Interviewer: The site on FolD, a bifunctional enzyme from Orientia tsutsugamushi, mixes oily rings with charged carboxylates. How does a binder cover the first while accommodating the second?

The target sequence is: MTVIMDGKKLAELRLIETKNDLLALKDKYQITVKLVIILVGNNDASLIYVNNKVAKAKAIGMDSEIIRLFEFIEEKKLFSVIDDLNCDSTVHGIIVQLPLPPHIDALKLFARIDSRKDVDGLNPINIGYLNIGANQGLIPCTALGCIDLLQYYVTGLKGKHVVVIGKSNIVGKPLSALLLRNSCTVTICHSATVDLALHTRTADIVISAVGKANFLTDKHFSGNLAFIDVGISHIYDLQTHKRKLVGDGDFLKIKDLVKFITPVPGGVGPMTVAYLLKNTLTAAKLIYASIIDNDNEKRLC

The starting 69-residue minibinder is: MSLIEEGYESIKKVLSPKAREILRKLMELYREGKKEAIEAQRQEIDENLSPKDRKIVKSFEKALLEELQ

Predicted structure:
């Protein structure tokens, strides 16, 4: 009865579409699309995420490069690296793997990345475009992934009541803006929300991006249309004596109380990577289209 | 100059005067190889710095201790 929203499978479909579009760009315009990932320091989880992104890029014919920087790099030197990438016509997407060391001002860093190459959608210019509904901005990948899962499995978002749990700049806020753009009624919940279950039980769709293992249980659901679990946490499994990935929701307790549910792993995570690469393709197309439309237009570098 | 010395010069620029004093002392102990004395500074770091400065200085202290292993 409950349908699993298979994000791994949908991400593979989207990666194939992106691969075909990459081949078309290369055949028609001799463009090879390139993503650069800046990794500051030696966070173990960050390296795993970066290597996965590189592997997926390579698999679809996108060039990629990892720039690894010393944990205590001077902020000025980091900005110089970004400035060089902004001016490099072979680079179409730039991301900085989070978390950043505490001495680096994240807002200044995101603002420094050229908004046209900001494929994570974290530059204030792109955040602004998303919030006003402009079509020229790049949108954060996880928000795009959540919307795609909903549109693929749950026909029609218009008029649906969606509860978003989490108000971060990287997931909750951009997702809420994108849901509004899709004509949803959006309730944003967070740690100060009184009676969270009242909000979640009355919603058509619940999307959770808190990052707290098994935070949501059967108490929070009552025959909802869908649950999208954005959270990723590690817990110790007493039965297997191994660490495993879990989401914000207690999957086994929730699955029979909703019609559509994402798993963790294999739900939102794969979609986030697919949309990172699609955003990089989009960035390359937009940059190239600007050049074609204005032969004499000069970029500021 | 070593990466640790470069890091020291970089992060001191963003710290309050009190945090810079603590950082300078950590560097003196590091250059003398005094691992246990570096660890002994944790209470002062925890008690005397703003949340932002504390986080930066603790991160650097960890790097100093790892380099001395």
């Amino acid at each position: 009865m409950t349908v699993i929203m298979d994000g791994k499978k949908l991400a593979e479909l989207r990666l194939i579409e992106t691969k075909n579009d990459l081949l078309a760009l290369k055949d028609k315009y001799q463009i090879t699309v390139k993503l650069v990932i800046i990794l500051v320091g030696n966070n173990d989880a960050s390296l795993i995420y970066v290597n996965n992104k590189v592997a997926k890029a390579k698999a679809i014919g996108m060039d990629s490069e990892i720039i690894r920087l010393f944990e205590f790099i001077e902020e000025k030197k980091l900005f110089s690296v970004i400035d060089d990438l902004n001016c490099d016509s072979t680079v179409h997407g730039i991301i900085v793997q989070l978390p950043l060391p505490p001495h680096i001002d994240a807002l200044k860093l995101f603002a420094r990345i050229d908004s046209r190459k900001d494929v994570d959608g974290l530059n204030p210019i792109n955040i602004g475009y998303l919030n006003i509904g402009a079509n020229q901005g790049l949108i954060p990948c996880t928000a795009l992934g959540c919307i795609d899962l909903l549109q693929y499995y749950v026909t029609g978002l218009k008029g649906k009541h969606v509860v978003v749990i989490g108000k971060s700049n990287i997931v909750g806020k951009p997702l809420s803006a994108l849901l509004l753009r899709n004509s949803c009624t959006v309730t944003i919940c967070h740690s100060a929300t009184v009676d969270l279950a009242l909000h979640t039980r009355t919603a058509d769709i619940v999307i959770s991006a808190v990052g707290k293992a098994n935070f949501l249980t059967d108490k929070h659901f009552s025959g909802n249309l869908a649950f999208i679990d954005v959270g990723i946490s590690h817990i110790y499994d007493l039965q297997t004596h191994k660490r495993k990935l879990v989401g914000d929701g207690d999957f086994l307790k929730i699955k029979d109380l909703v019609k559509f549910i994402t798993p963790v792993p294999g739900g939102v995570g794969p979609m986030t990577v697919a949309y990172l690469l699609k955003n990089t393709l989009t960035a390359a197309k937009l940059i190239y289209a600007s050049i074609i439309d204005n032969d004499n237009e000069k970029r500021l570098c | 100059m070593s990466l640790i010395e470069e890091g020291y010069e970089s992060i001191k620029k963003v710290l309050s005067p009190k945090a810079r004093e603590i950082l300078r002392k950590l560097m003196e102990l590091y250059r003398e190889g005094k691992k246990e004395a570096i660890e002994a500074q944790r209470q002062e770091i925890d008690e005397n710095l703003s949340p932002k400065d504390r986080k930066i200085v603790k991160s650097f202290e960890k790097a100093l201790l790892e380099e001395l292993q």

Designer: It sets helices 1 and 4 against the target loops around F72 and P102. Nothing here is measured; all structures and effects on binding are computed. Each round alters the best design so far, the baseline.

Interviewer: What does S59Y+A63K do to target engagement?

Designer: Engagement is predicted to strengthen, so both changes enter the baseline. On helix 4, Y59 keeps serine's hydrogen bond to target E71 and adds packing against target E71, F72, P101 and P102. K63 still touches target F72 and gains packing and a salt bridge with E71. Tyrosine's ring and hydroxyl plausibly suit this mixed surface, but neither change can take sole credit.

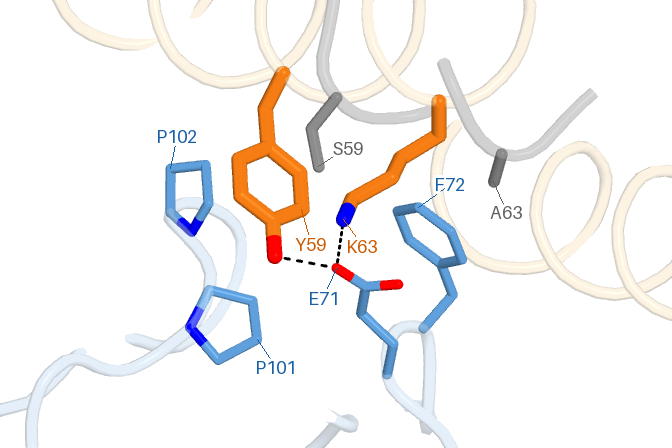
S59Y+A63K beside target E71, F72, P101 and P102, with old side chains gray, new ones orange and target residues blue. These views use one predicted model apiece and draw its polar contacts as dashes; only those that persist from model to model count as bonds in the text.

Interviewer: Which way does binding move with A37G+K63V?

Designer: Downward, in the prediction, and the baseline stays. V63 touches target F72 but loses both interactions with E71. Position 37, on helix 3, has no steady target contact either way. Glycine and valine both favor helices less than the residues they replace, which may contribute.

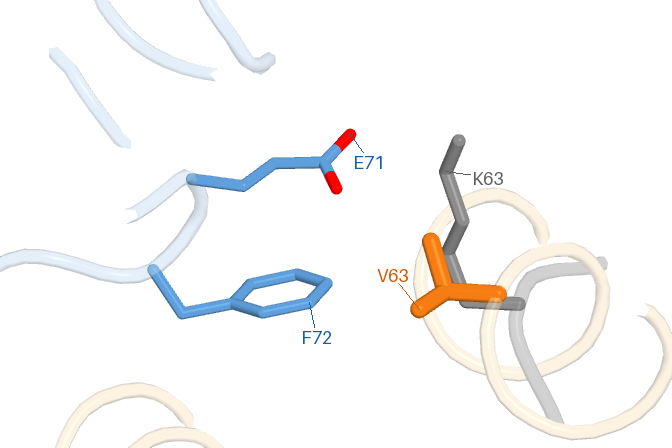
K63V beside target E71 and F72.

Interviewer: Is S10N an upgrade or a downgrade?

Designer: A predicted upgrade, and it is kept. On helix 1, both residues hydrogen-bond to the backbone of target F72, but asparagine also rests against target E74. Its extra reach seems to add contact while preserving the polar bond.

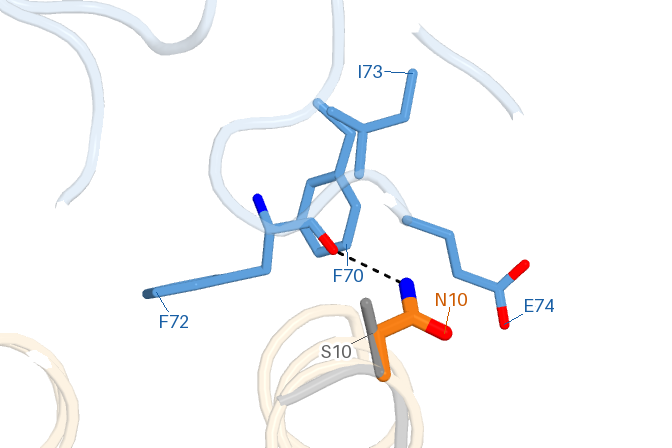
S10N beside target F70, F72, I73 and E74.

Interviewer: What is the net effect of E6V+G7P+F60H?

Designer: A large computed loss in binding, so the set is dropped. In the baseline, E6 lies against target F70, G7 grazes target F70 and F72, and F60, on helix 4, meets that same F72. The variant cannot be placed reliably. Proline may distort helix 1, and histidine is a more polar partner for an oily ring, but these effects cannot be separated.

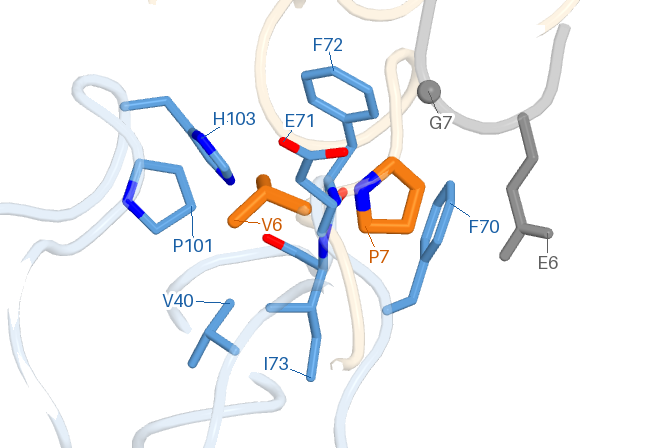
E6V+G7P, with the variant laid onto the earlier pose, near target residues including F70, E71 and F72.

Interviewer: Would you expect K13R+Y59E to loosen the binder's hold?

Designer: Yes, the modelled hold loosens greatly, and the baseline stands. R13, on helix 1, preserves lysine's salt bridge to target E74. E59 keeps only target P102 among tyrosine's packing partners and brings negative charge near target E71. Repulsion and lost packing are the likely causes.

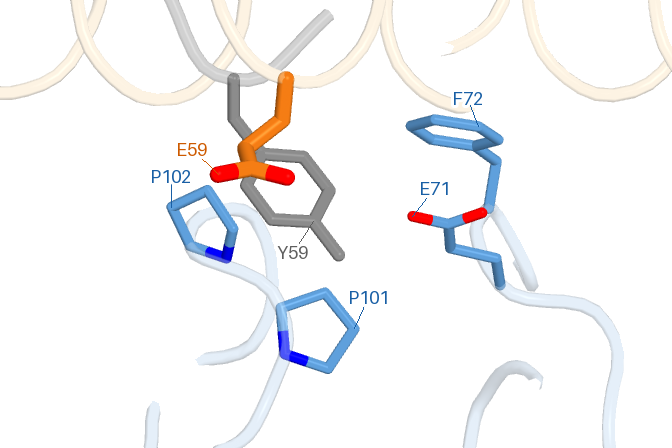
Y59E beside target E71, F72, P101 and P102.

Interviewer: Is I4M+Y8A+I11V predicted to bind more strongly?

Designer: Yes, stronger binding is predicted, and all three helix 1 changes carry forward. M4 reaches target F72, whereas I4 has no steady contact. V11 retains isoleucine's contacts with target F72 and H103, and position 8 stays off the interface. Binder N10 now also meets target I73, and binder V14 meets target H103. Smaller side chains may let the helix settle closer, though no change is isolated.

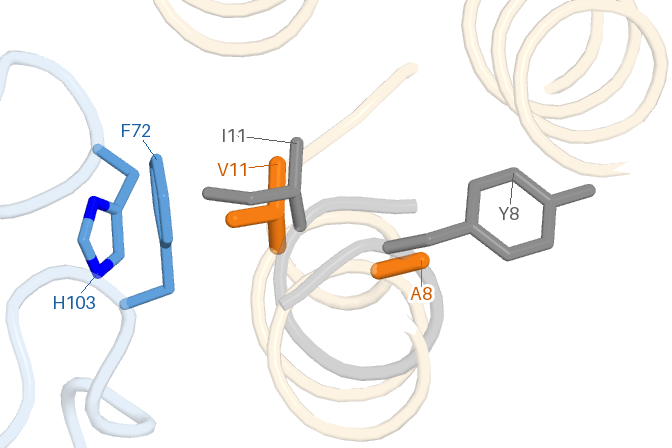
I11V+Y8A shown with target F72 and H103.

Interviewer: What follows for engagement from I56T?

Designer: Much weaker engagement is expected, so I56 stays. From helix 4 it nestles against target P102 and H103, while the variant has no dependable placement. Threonine is shorter and polar, which suggests that this spot needs hydrophobic bulk.

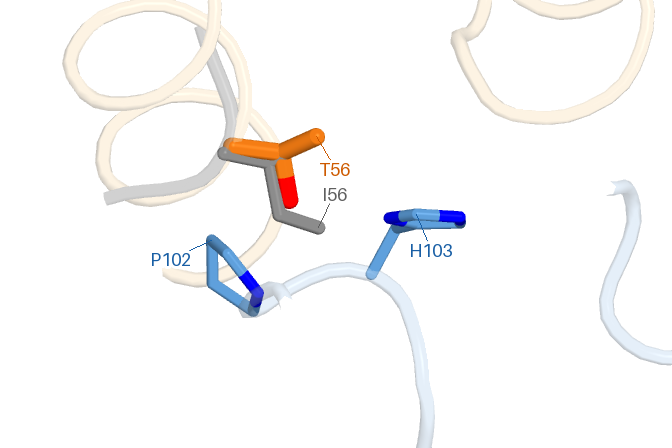
I56T beside target P102 and H103.

Interviewer: In which direction does N10F take binding?

Designer: Sharply downward, as computed, and it is discarded. N10 bonds to the backbone of target F72 and touches I73 and E74; with phenylalanine, the bound arrangement is uncertain. That side chain cannot make the hydrogen bond and may crowd the loop.

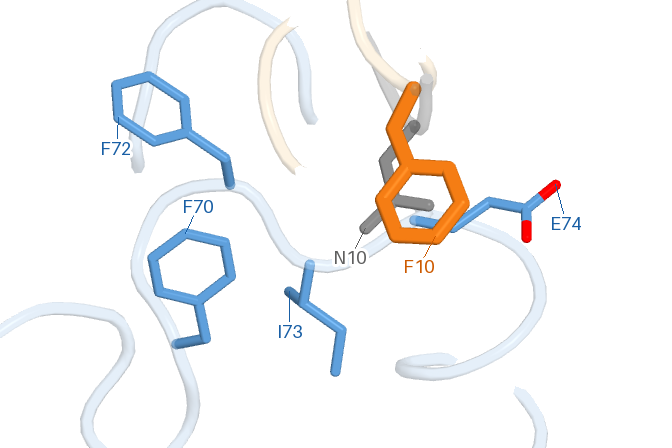
N10F beside target F70, F72, I73 and E74.

Interviewer: And L3Y+K13R, upgrade or downgrade?

Designer: A predicted downgrade, so neither is kept. Y3, early in helix 1, leans on target F70 as leucine does. R13 keeps the packing and salt bridge with target E74. The contacts do not explain the loss.

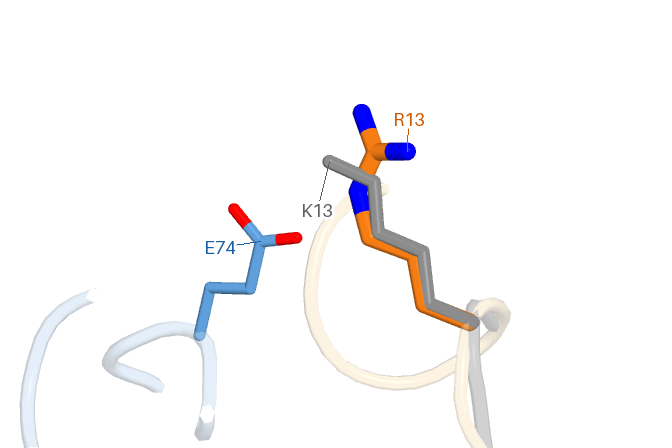
K13R beside target E74.

Interviewer: What does M4Y+F60I do on balance?

Designer: It gives a large net loss in modelled binding, leaving the baseline intact. Y4 still meets target F72, but I60 only brushes the ring that F60 presses against. Binder N10 also loses target I73, and binder V14 loses target H103. More bulk at 4 and a branched side chain at 60 may shift how the helices sit.

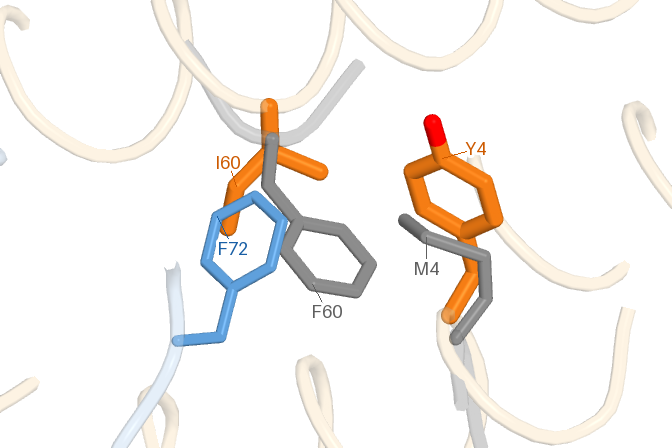
M4Y+F60I beside target F72.

Interviewer: Should K55L+F60K loosen the hold?

Designer: Yes, severely, by prediction, and both are dropped. On helix 4, K55 lies against target P102 and F60 against target F72; the variant yields no trustworthy complex. Putting a charge against an aromatic surface could cost favorable hydration, although K55L may contribute too.

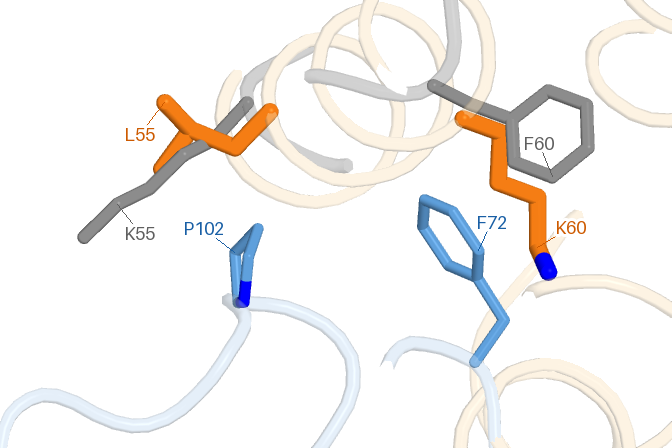
K55L+F60K, with the variant laid onto the earlier pose, beside target F72 and P102.

Interviewer: Does Q41M+K63A come out binding more strongly?

Designer: Yes, computed binding improves, and this becomes the baseline. Position 41, on helix 3, makes no steady target contact before or after. A63 keeps target F72 but gives up the packing and salt bridge with E71. The contacts do not account for the gain, but that bridge appears dispensable.

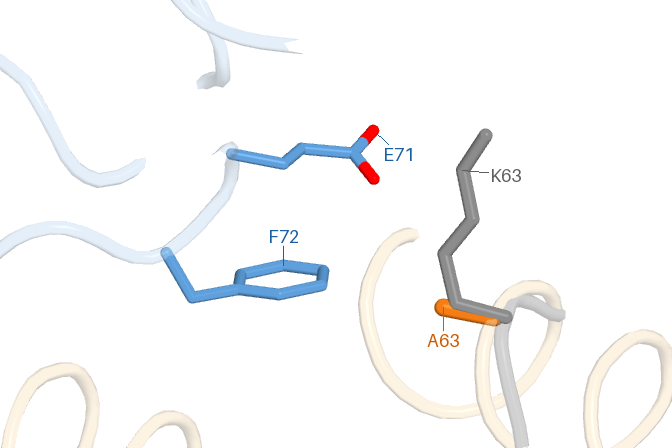
K63A beside target E71 and F72.

Interviewer: What consequence does V11T+V14H+Y59W have for engagement?

Designer: Far weaker predicted engagement, so none is adopted. In the baseline, V11 touches target F72 and H103, V14 touches that histidine too, and Y59 spans both target loops. The variant's position is unresolved. Polar replacements for the valines may spoil packing, and tryptophan is larger and lacks tyrosine's hydroxyl; any could matter.

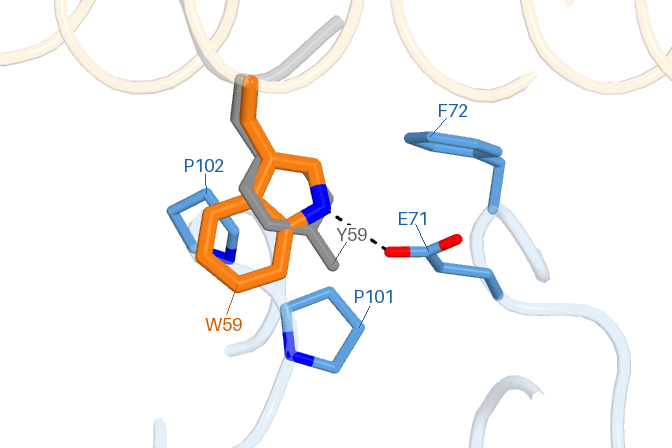
Y59W beside target E71, F72, P101 and P102.

Interviewer: Which way does binding go with M4L?

Designer: Steeply downward in the prediction, so M4 remains. In this baseline methionine only skims target F72, while leucine makes fuller contact. The contacts leave the result unexplained, and show that touching more need not help.

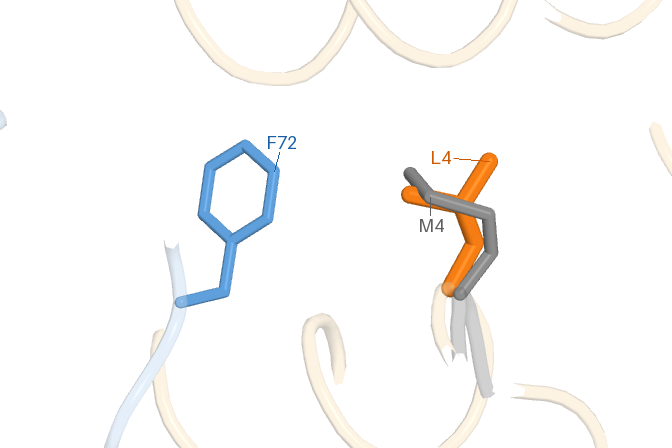
M4L beside target F72.

Interviewer: Which design is best overall?

Designer: The one carrying I4M+Y8A+S10N+I11V+Q41M+S59Y, with position 63 back at alanine. It is predicted to bind far better than the start, with a confidently modelled interface.

Its sequence is: MSLMEEGAENVKKVLSPKAREILRKLMELYREGKKEAIEAMRQEIDENLSPKDRKIVKYFEKALLEELQ

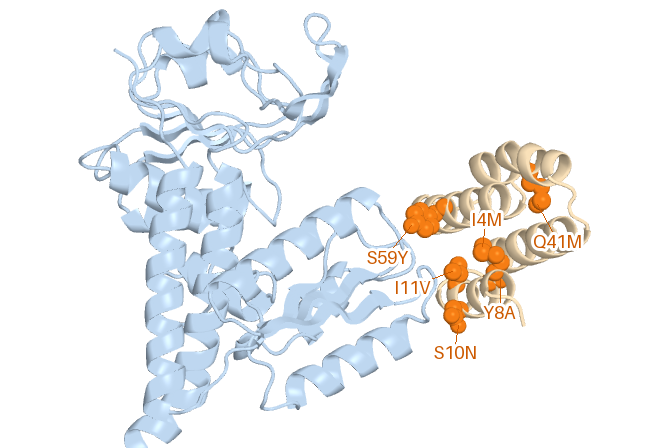
The final complex, with the target pale blue, the binder pale orange and side chains that differ from the start as orange spheres.

Interviewer: What does this target want from a binder?

Designer: The predictions favor closely fitted, mostly nonpolar cover for its rings. Binder V11, F60 and A63 surround target F72, while binder L3 and E6 meet target F70. Binder K55 and I56 cover target P102, and binder V11, V14 and I56 cover target H103. Polar groups supplement this: binder N10 bonds to the target backbone, binder K13 pairs with target E74, and binder Y59 bonds to target E71 while bridging both loops.

Single changes give the clearest predicted preferences: asparagine at 10, isoleucine over threonine at 56, and methionine over leucine at 4. Grouped changes argue, less directly, for keeping tyrosine at 59 and phenylalanine at 60, and for avoiding negative charge beside target E71, polar replacements at 11 and 14, and proline within helix 1.